Edits to a minibinder against a bis(5'-nucleosyl)-tetraphosphatase

The target is the asymmetrical bis(5'-nucleosyl)-tetraphosphatase of Candidatus Dependentiae. The site is an exposed β-strand with its neighbouring loops and a helix, approached by a 68-residue minibinder. All structures and binding effects reported here come from prediction rather than measurement.

Target sequence: MKKEFSAGVIVYKLNEKNERMYLLLLYPRGYWDFAKGKLENQESNIEAAIRELKEETNLEANIDINFEYNLEYFFKDYKGQMVHKHVIFFTGQAISQDVVLSQEHLNFQWANFQDSLKQLTFENAKSALTKAEEFLKTS

Starting binder: QVVFGEEGGSGFYIEFKEPPDKELKERLIRVLEELEEREIDFPINFESFNPEELEKLIERLQRILAAN

Predicted starting complex, target first:
């Protein structure tokens, strides 16, 4: 079974009411998720996450080094090959807030925690967000 | 409507509501690998599993293997 490794950032900003807002991306296949992508040769997980955030959204973030969330799932690729995918999510505060999407994404949304839970497509992404919110509330 | 990546147009997707223990996950991996190796088609759509549901999935997949 093919293994696949990706890293991403649950990026947030504070609005004018000091409310935490999370960045969600609409992928071409019609699902909402966080910015993430495959590790490239010799990258650390955090290097890959930062690079993918920049490539997909043009954002940079201050990463909270004490938060990591690992998830895994199984899917078939377009060739019918089974893939066991691992994702590590970091969280971090956006340094800049001007999103410029790459052509890989159809849309984006800044949403508070509750609206982000409703919008996210996958249960594992909702779990990652919940843990990030818990971490950010206590730090 | 849920669609996985550009490679996942078949609707096959398995995730965990609760993480399985190592033994249960290894059993899932073994049954999936054998189905792939033998090129046996099986009808799984997008589903999220707790450990009890995952046990039932593995039993179903093992019956599919035995029937082929």
């Amino acid at each position: 079974m093919k293994k696949e490794f990706s890293a991403g950032v649950i990026v947030y900003k504070l609005n004018e009411k000091n409310e935490r807002m999370y960045l969600l991306l609409l992928y071409p296949r019609g699902y909402w998720d966080f910015a993430k992508g495959k590790l490239e040769n010799q990258e650390s997980n955090i290097e890959a996450a930062i690079r993918e955030l920049k490539e997909e959204t043009n954002l940079e973030a201050n990463i909270d080094i004490n938060f990591e969330y690992n998830l895994e799932y199984f899917f078939k690729d377009y060739k019918g090959q089974m893939v066991h995918k691992h994702v590590i999510f970091f969280t971090g505060q956006a340094i800049s807030q001007d999103v410029v999407l790459s052509q890989e994404h159809l849309n984006f949304q800044w949403a508070n925690f509750q609206d982000s839970l409703k919008q996210l497509t996958f249960e594992n992404a909702k779990s990652a967000l919940t843990k990030a919110e818990e971490f950010l509330k206590t730090s | 409507q849920v669609v996985f990546g550009e490679e996942g147009g078949s609707g096959f997707y398995i995730e965990f509501k609760e993480p399985p223990d190592k033994e249960l996950k290894e059993r899932l991996i073994r049954v999936l690998e054998e189905l792939e190796e033998r090129e046996i088609d099986f009808p799984i759509n997008f589903e999220s599993f707790n450990p009890e549901e995952l046990e039932k999935l593995i039993e179903r997949l093992q019956r599919i293997l035995a029937a082929n």

Residues are the binder's unless labelled as the target's. Each mutant is made from, and compared with, the best design so far, called the template.

Mutant 1. E7H/F16R edits loop residue E7, which contacts target D77 and Y78, and strand residue F16, which packs on target E72 and F74. Predicted affinity stands far below that of the template. H7 meets target F75, R16 shifts to target Y69 and N70, and F12 loses much of its packing. Reduced aromatic contact may be responsible.

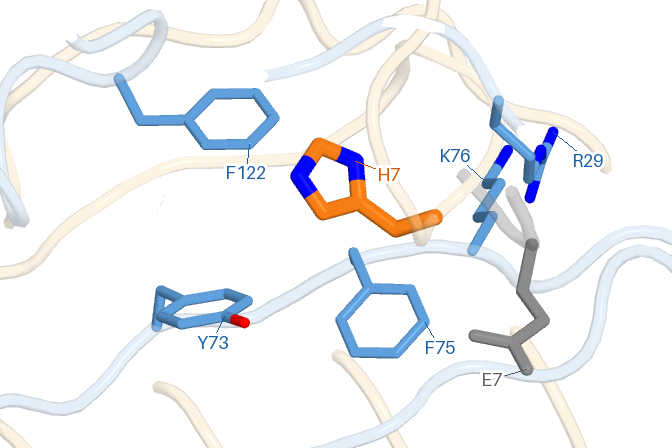
Close-up of E7H near target Y73, F75 and K76, with the old binder laid onto the new pose (old side chain gray, new orange, target residues blue). Dashes in these pictures mark polar contacts in a single prediction; the text follows the consensus of the predictions, so the two can differ.

Mutant 2. E6K/E7D changes E6, which grazes target R29, and shortens E7, which lies against target D77. Predicted binding holds about steady, and the template stays. K6 forms a salt bridge with target D33, and D7 with target K36 and K85. These pairs may only offset the lost contacts with target D77 and Y78.

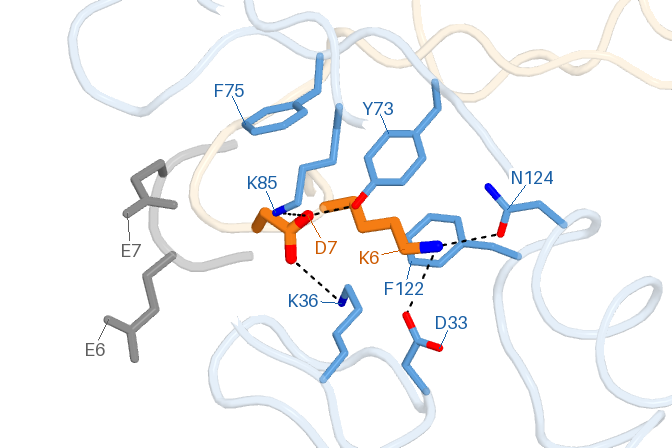
E6K/E7D near target D33, K36 and K85, with the old binder overlaid on the new pose.

Mutant 3. E7P/Y13F replaces E7 and removes the hydroxyl of strand residue Y13, which packs on target Y73 and F122 and hydrogen-bonds to target N124. The modelled binder is roughly equivalent to the template and is not kept. P7 reaches target F122, and F13 retains the ring packing without the hydrogen bond, suggesting that the hydroxyl is dispensable here.

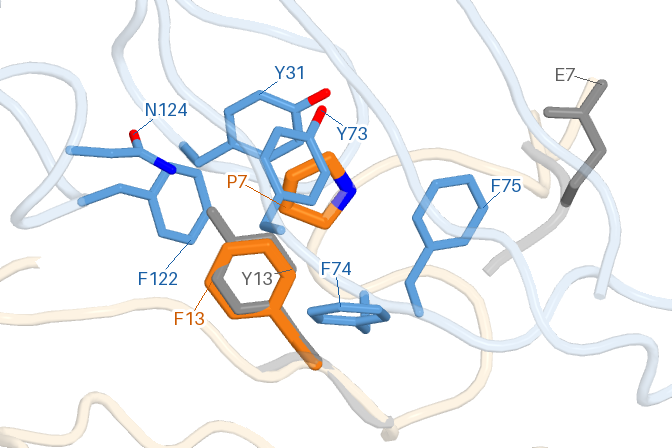
E7P/Y13F near target Y73, F122 and N124, with the old binder overlaid on the new pose.

Mutant 4. F12W/D41R enlarges strand residue F12, which lies on target F74, F75, K76 and M82, and reverses the charge of loop residue D41, marginally in contact with target K76. According to the prediction, the binder becomes worse at holding the target. W12 keeps the same partners and R41 has no steady one, so the contacts do not explain the decline.

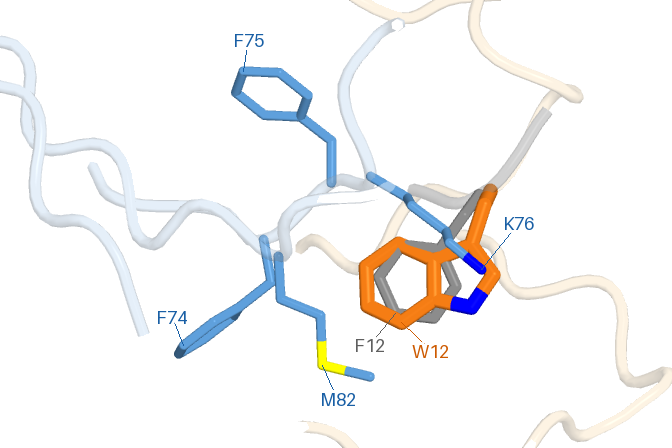
F12W with target F74, F75, K76 and M82.

Mutant 5. G5P/G8V replaces two loop glycines, G5 grazing target R29 and Y31, and G8 grazing target R29 and K76. Computed binding is stronger, and this mutant becomes the template. P5 packs on target F122 and V8 on target F75, while both backbones hydrogen-bond to target R29. V3 and E6 also gain contacts. Together, the less flexible, nonpolar residues probably settle the loop against the aromatic surface.

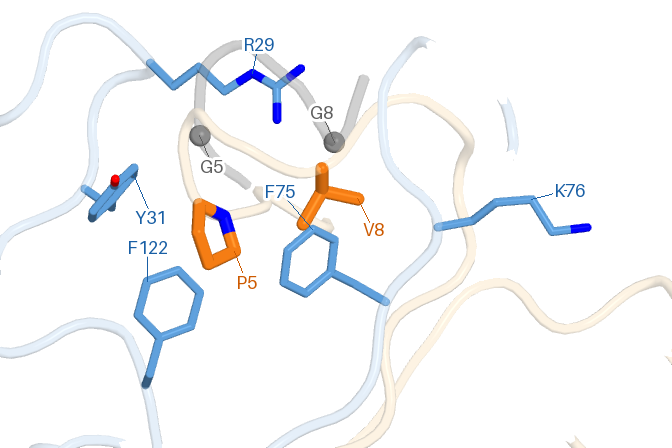
G5P/G8V with target R29, F75 and F122.

Mutant 6. E7N/E36I removes two acids. E7 now contacts target Y73 and F75 and forms a salt bridge with target K85, while helix residue E36 hydrogen-bonds to the backbone of target M82. Predicted affinity falls far below the template's. N7 makes only glancing contacts, and I36 packs on target M1 and M82 without the hydrogen bond. Either polar loss could be responsible.

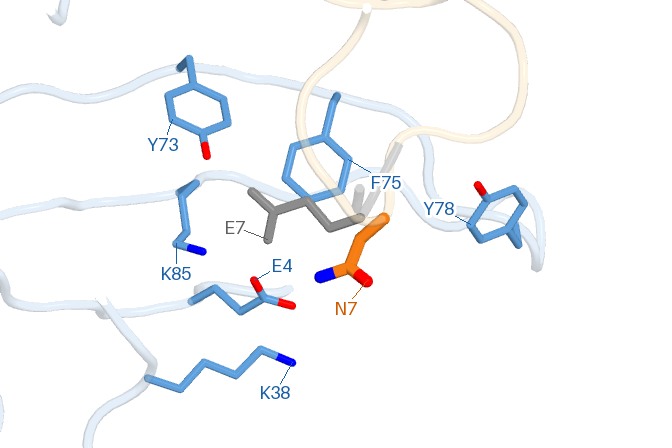
E7N with target Y73, F75 and K85.

Mutant 7. E15A/F16V trims E15, which hydrogen-bonds to target E123 and N124, and F16, which rests on target E72 and F74. With these edits, we see looser predicted binding. A15 scarcely reaches the target, and V16 has only a backbone hydrogen bond to target E72. The shorter side chains appear unable to replace the lost bonds and packing.

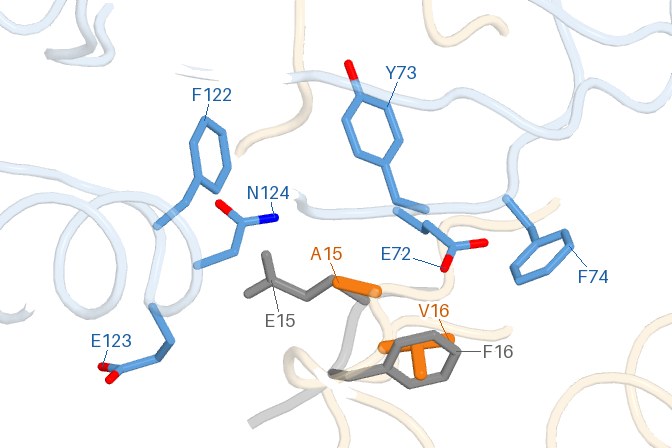
E15A/F16V with target E72, F74, E123 and N124.

Mutant 8. V8E/L32W alters V8, which contacts target R29 and F75, and helix residue L32, which packs on target M1 and F74. The variant behaves in the model as a severely compromised binder. E8 pairs with target K85 but lies near the like-charged target E4, and W32 trades target F74 for M82. E6 loses contacts too, suggesting a displaced loop.

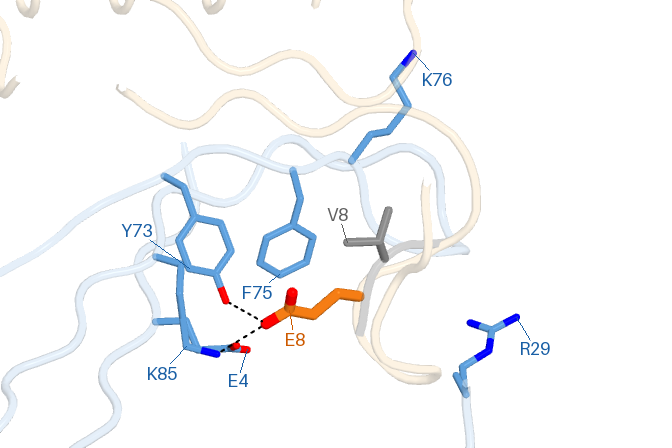
V8E with target E4, F75 and K85.

Mutant 9. E6D/F12L shortens E6, which contacts target P28, R29, Y31 and Y78, and removes the ring of F12, which packs on target F74 to K76 and M82. The binder is predicted to hold the target about as well as before, and the template stays. D6 keeps the hydrogen bonds, and L12 keeps its partners except target F74. Leucine apparently supplies enough nonpolar surface.

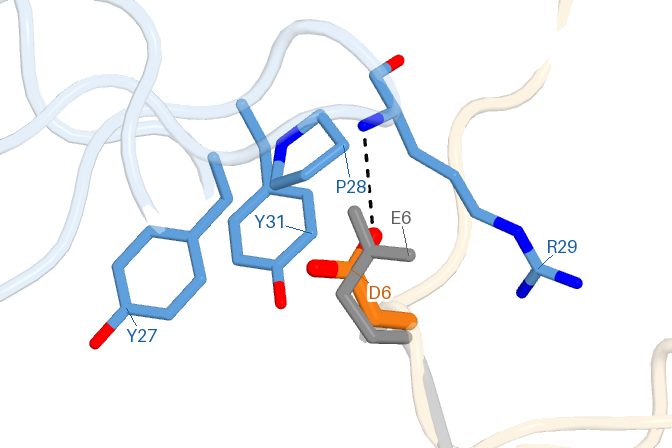
E6D with target Y27, P28, R29 and Y31.

Mutant 10. P5A/S48T edits P5, which contacts target R29 and F122, and strand residue S48, which touches target E123. Computed binding is much weaker than the template's. T48 retains its contact, but A5 has no steady partner, and V3 and E6 lose packing. This suggests that proline helps position the surrounding loop.

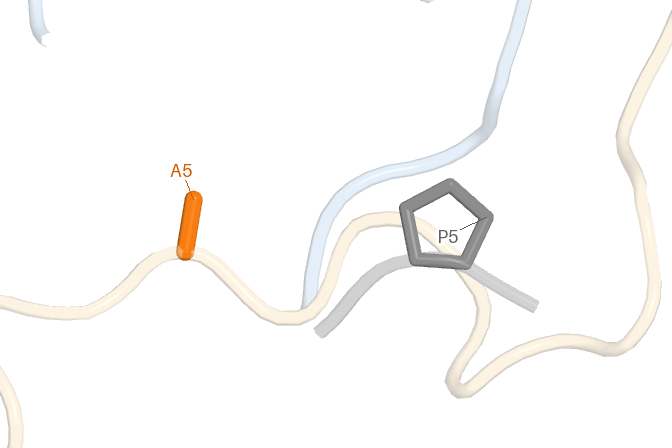
P5A with the old binder overlaid on the new pose and no target residue near enough to draw.

Mutant 11. F12Q/Y13I replaces the adjacent rings that pack on target F74 to K76 and M82, and on target Y73, respectively. Predicted affinity stands below that of the template. Q12 hydrogen-bonds to target K76 but leaves the other three partners, while I13 packs on target Y73 and F75. A polar residue at position 12 probably suits this largely hydrophobic patch poorly.

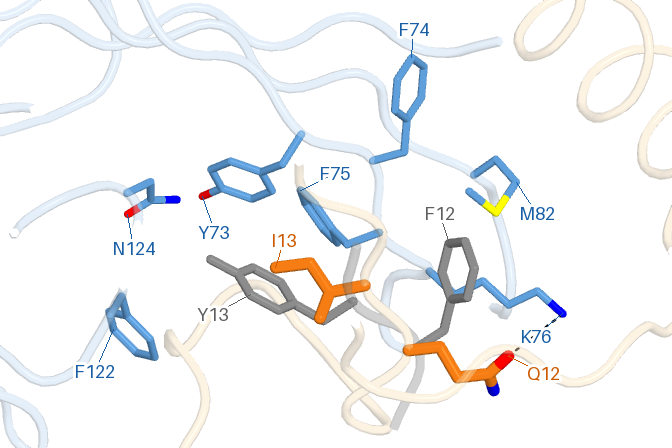
F12Q/Y13I with target Y73, F74, F75, K76 and M82.

Mutant 12. V3L/S10G lengthens V3, which packs on target R29 and Y31, and trims loop residue S10, which grazes target K76. Predicted binding tightens, and this mutant becomes the template. L3 spans target Y31 and T121, F4 engages target R29, and Y13 regains target F122. G10 remains peripheral. Leucine's reach may help, as may glycine's freedom to turn, but their effects are not separated.

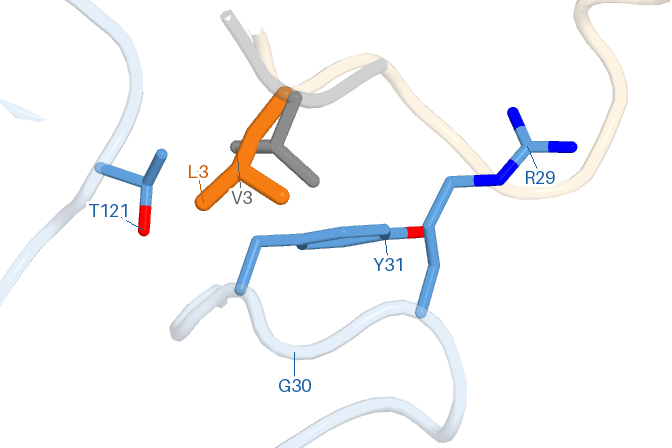
V3L with target R29, Y31 and T121.

Mutant 13. E6D/E39G shortens E6, still against target P28, R29 and Y31, and removes the side chain of loop residue E39, which has no steady partner. The modelled binder is about equivalent to the template and is not kept. D6 preserves the hydrogen bonds, and G39 stays off the target. As in mutant 9, either acid seems adequate at position 6.

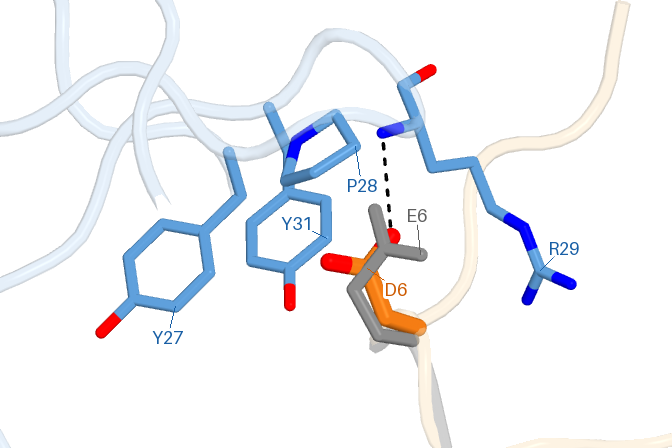
E6D beside target P28, R29 and Y31.

Mutant 14. E7S/E36I replaces E7, paired with target K85, and E36, bonded to the backbone of target M82. According to the prediction, the binder holds the target far less well. Both interactions disappear, and F4 and P5 lose their hydrogen bonds to target R29, although E6 takes over the salt bridge. Because mutant 6 also contains E36I, the cost cannot be assigned to position 7 alone.

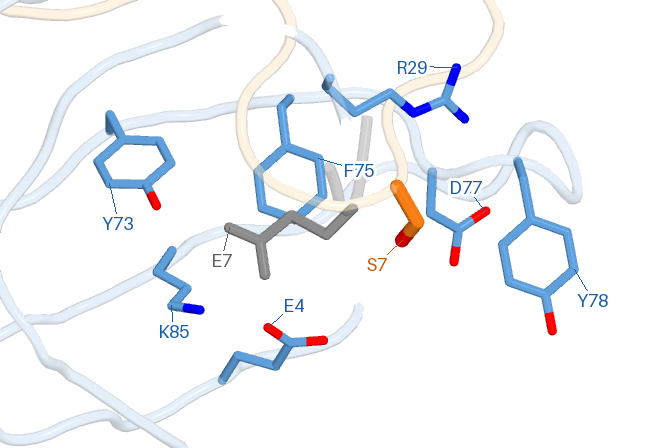
E7S with target R29, Y73, F75 and K85.

Mutant 15. K25W/E36N changes two helix residues, K25 in a salt bridge with target E72 and E36 bonded to target M82. Computed binding is much weaker than the template's. W25 packs on target E72 and F74, and N36 on target M82, but both polar links are gone. Added packing seems not to compensate for them.

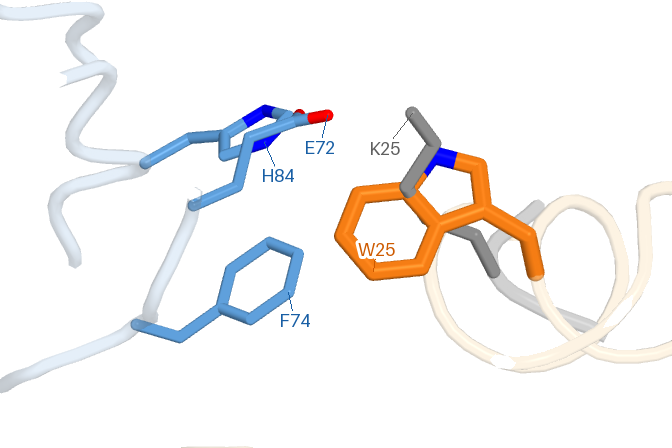
K25W with target E72, F74 and H84.

Mutant 16. V8G/G11E reverts V8, which packs on target F75 and hydrogen-bonds through its backbone to target R29 and Y78, and adds an acid at G11, a loop residue without steady contacts. Predicted affinity stands far below the template's. E11 gains a salt bridge with target K76, but G8 barely contacts the target, and F4 and P5 lose their bonds to target R29. The loop probably loosens.

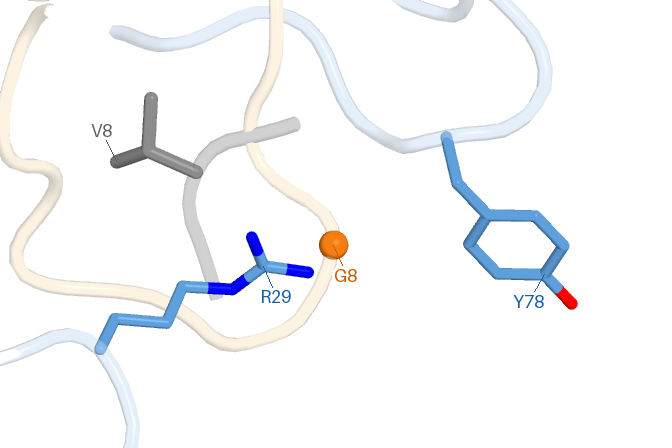
V8G near target R29 and Y78, with the old binder overlaid on the new pose.

Mutant 17. F4W/V8G enlarges F4, which packs on and hydrogen-bonds to target R29, and removes the valine lying on target F75. We see much looser predicted binding. W4 makes only slight contacts, G8 keeps a bond to target R29 but no packing, and E6 loses several interactions. Together with mutant 16, this suggests that valine supports the loop.

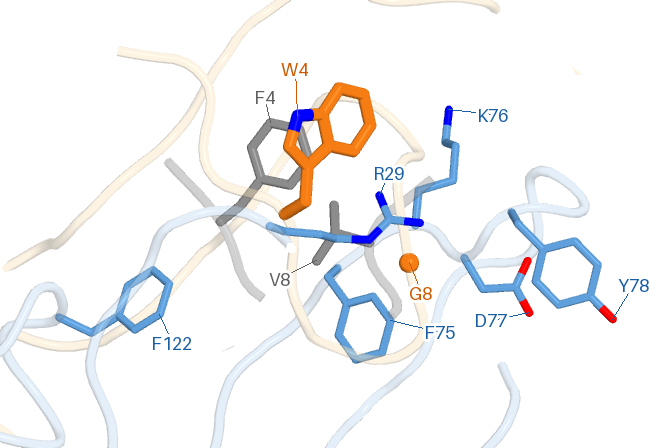
F4W/V8G with target R29, F75 and Y78.

Mutant 18. F4W/P5L edits F4, against target R29, and P5, which packs on target Y73 and F122. The variant behaves in the model as a severely compromised binder. W4 packs broadly on target R29, Y31, T121 and F122, yet L5 has no steady contact, and L3 and E6 lose partners. As in mutant 10, removing proline may disorganize the loop.

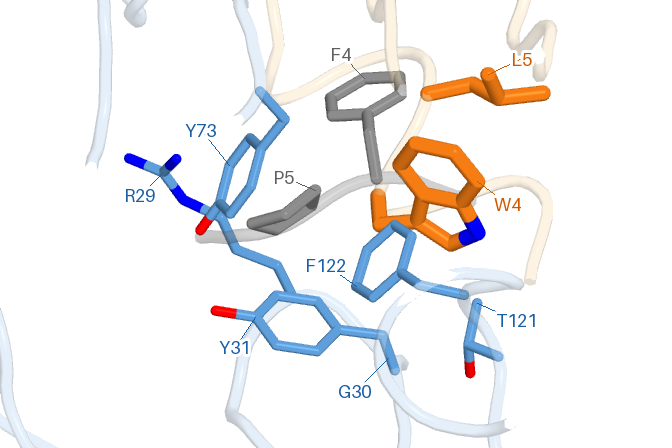
F4W/P5L with target R29, Y31, T121 and F122.

The best design is mutant 12, which carries V3L/G5P/G8V/S10G. It is predicted to bind far better than the starting design, with a confidently modelled interface.

Final binder: QVLFPEEVGGGFYIEFKEPPDKELKERLIRVLEELEEREIDFPINFESFNPEELEKLIERLQRILAAN

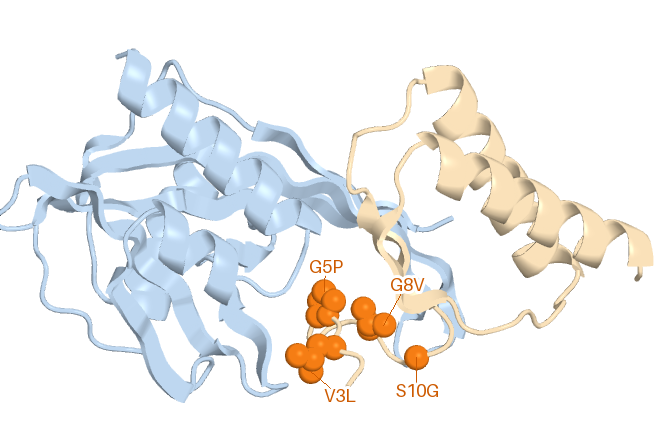
The final complex, with the target pale blue, the binder pale orange and side chains that differ from the start as orange spheres.

Against this target, the predictions favor a well-seated N-terminal loop, with leucine at 3 against target Y31 and T121, F4 against target R29, proline at 5 on target Y73 and F122, and valine at 8 on target F75. They also favor an acid at 6, E7 near target K85 and glycine at 10. Along the strand, they favor phenylalanine or leucine at 12, an aromatic ring at 13, E15 bonding to target E123 and N124, and F16 on target F74. On the helix, they favor L32 on target F74, K25 paired with target E72 and E36 bonded to target M82.

Since every mutant pairs two edits, these preferences are inferences. The predictions argue against replacing P5, V8 or E36, placing tryptophan at 4, making position 12 polar or bulkier, and accepting a new salt bridge or broader packing at the expense of the loop's existing contacts.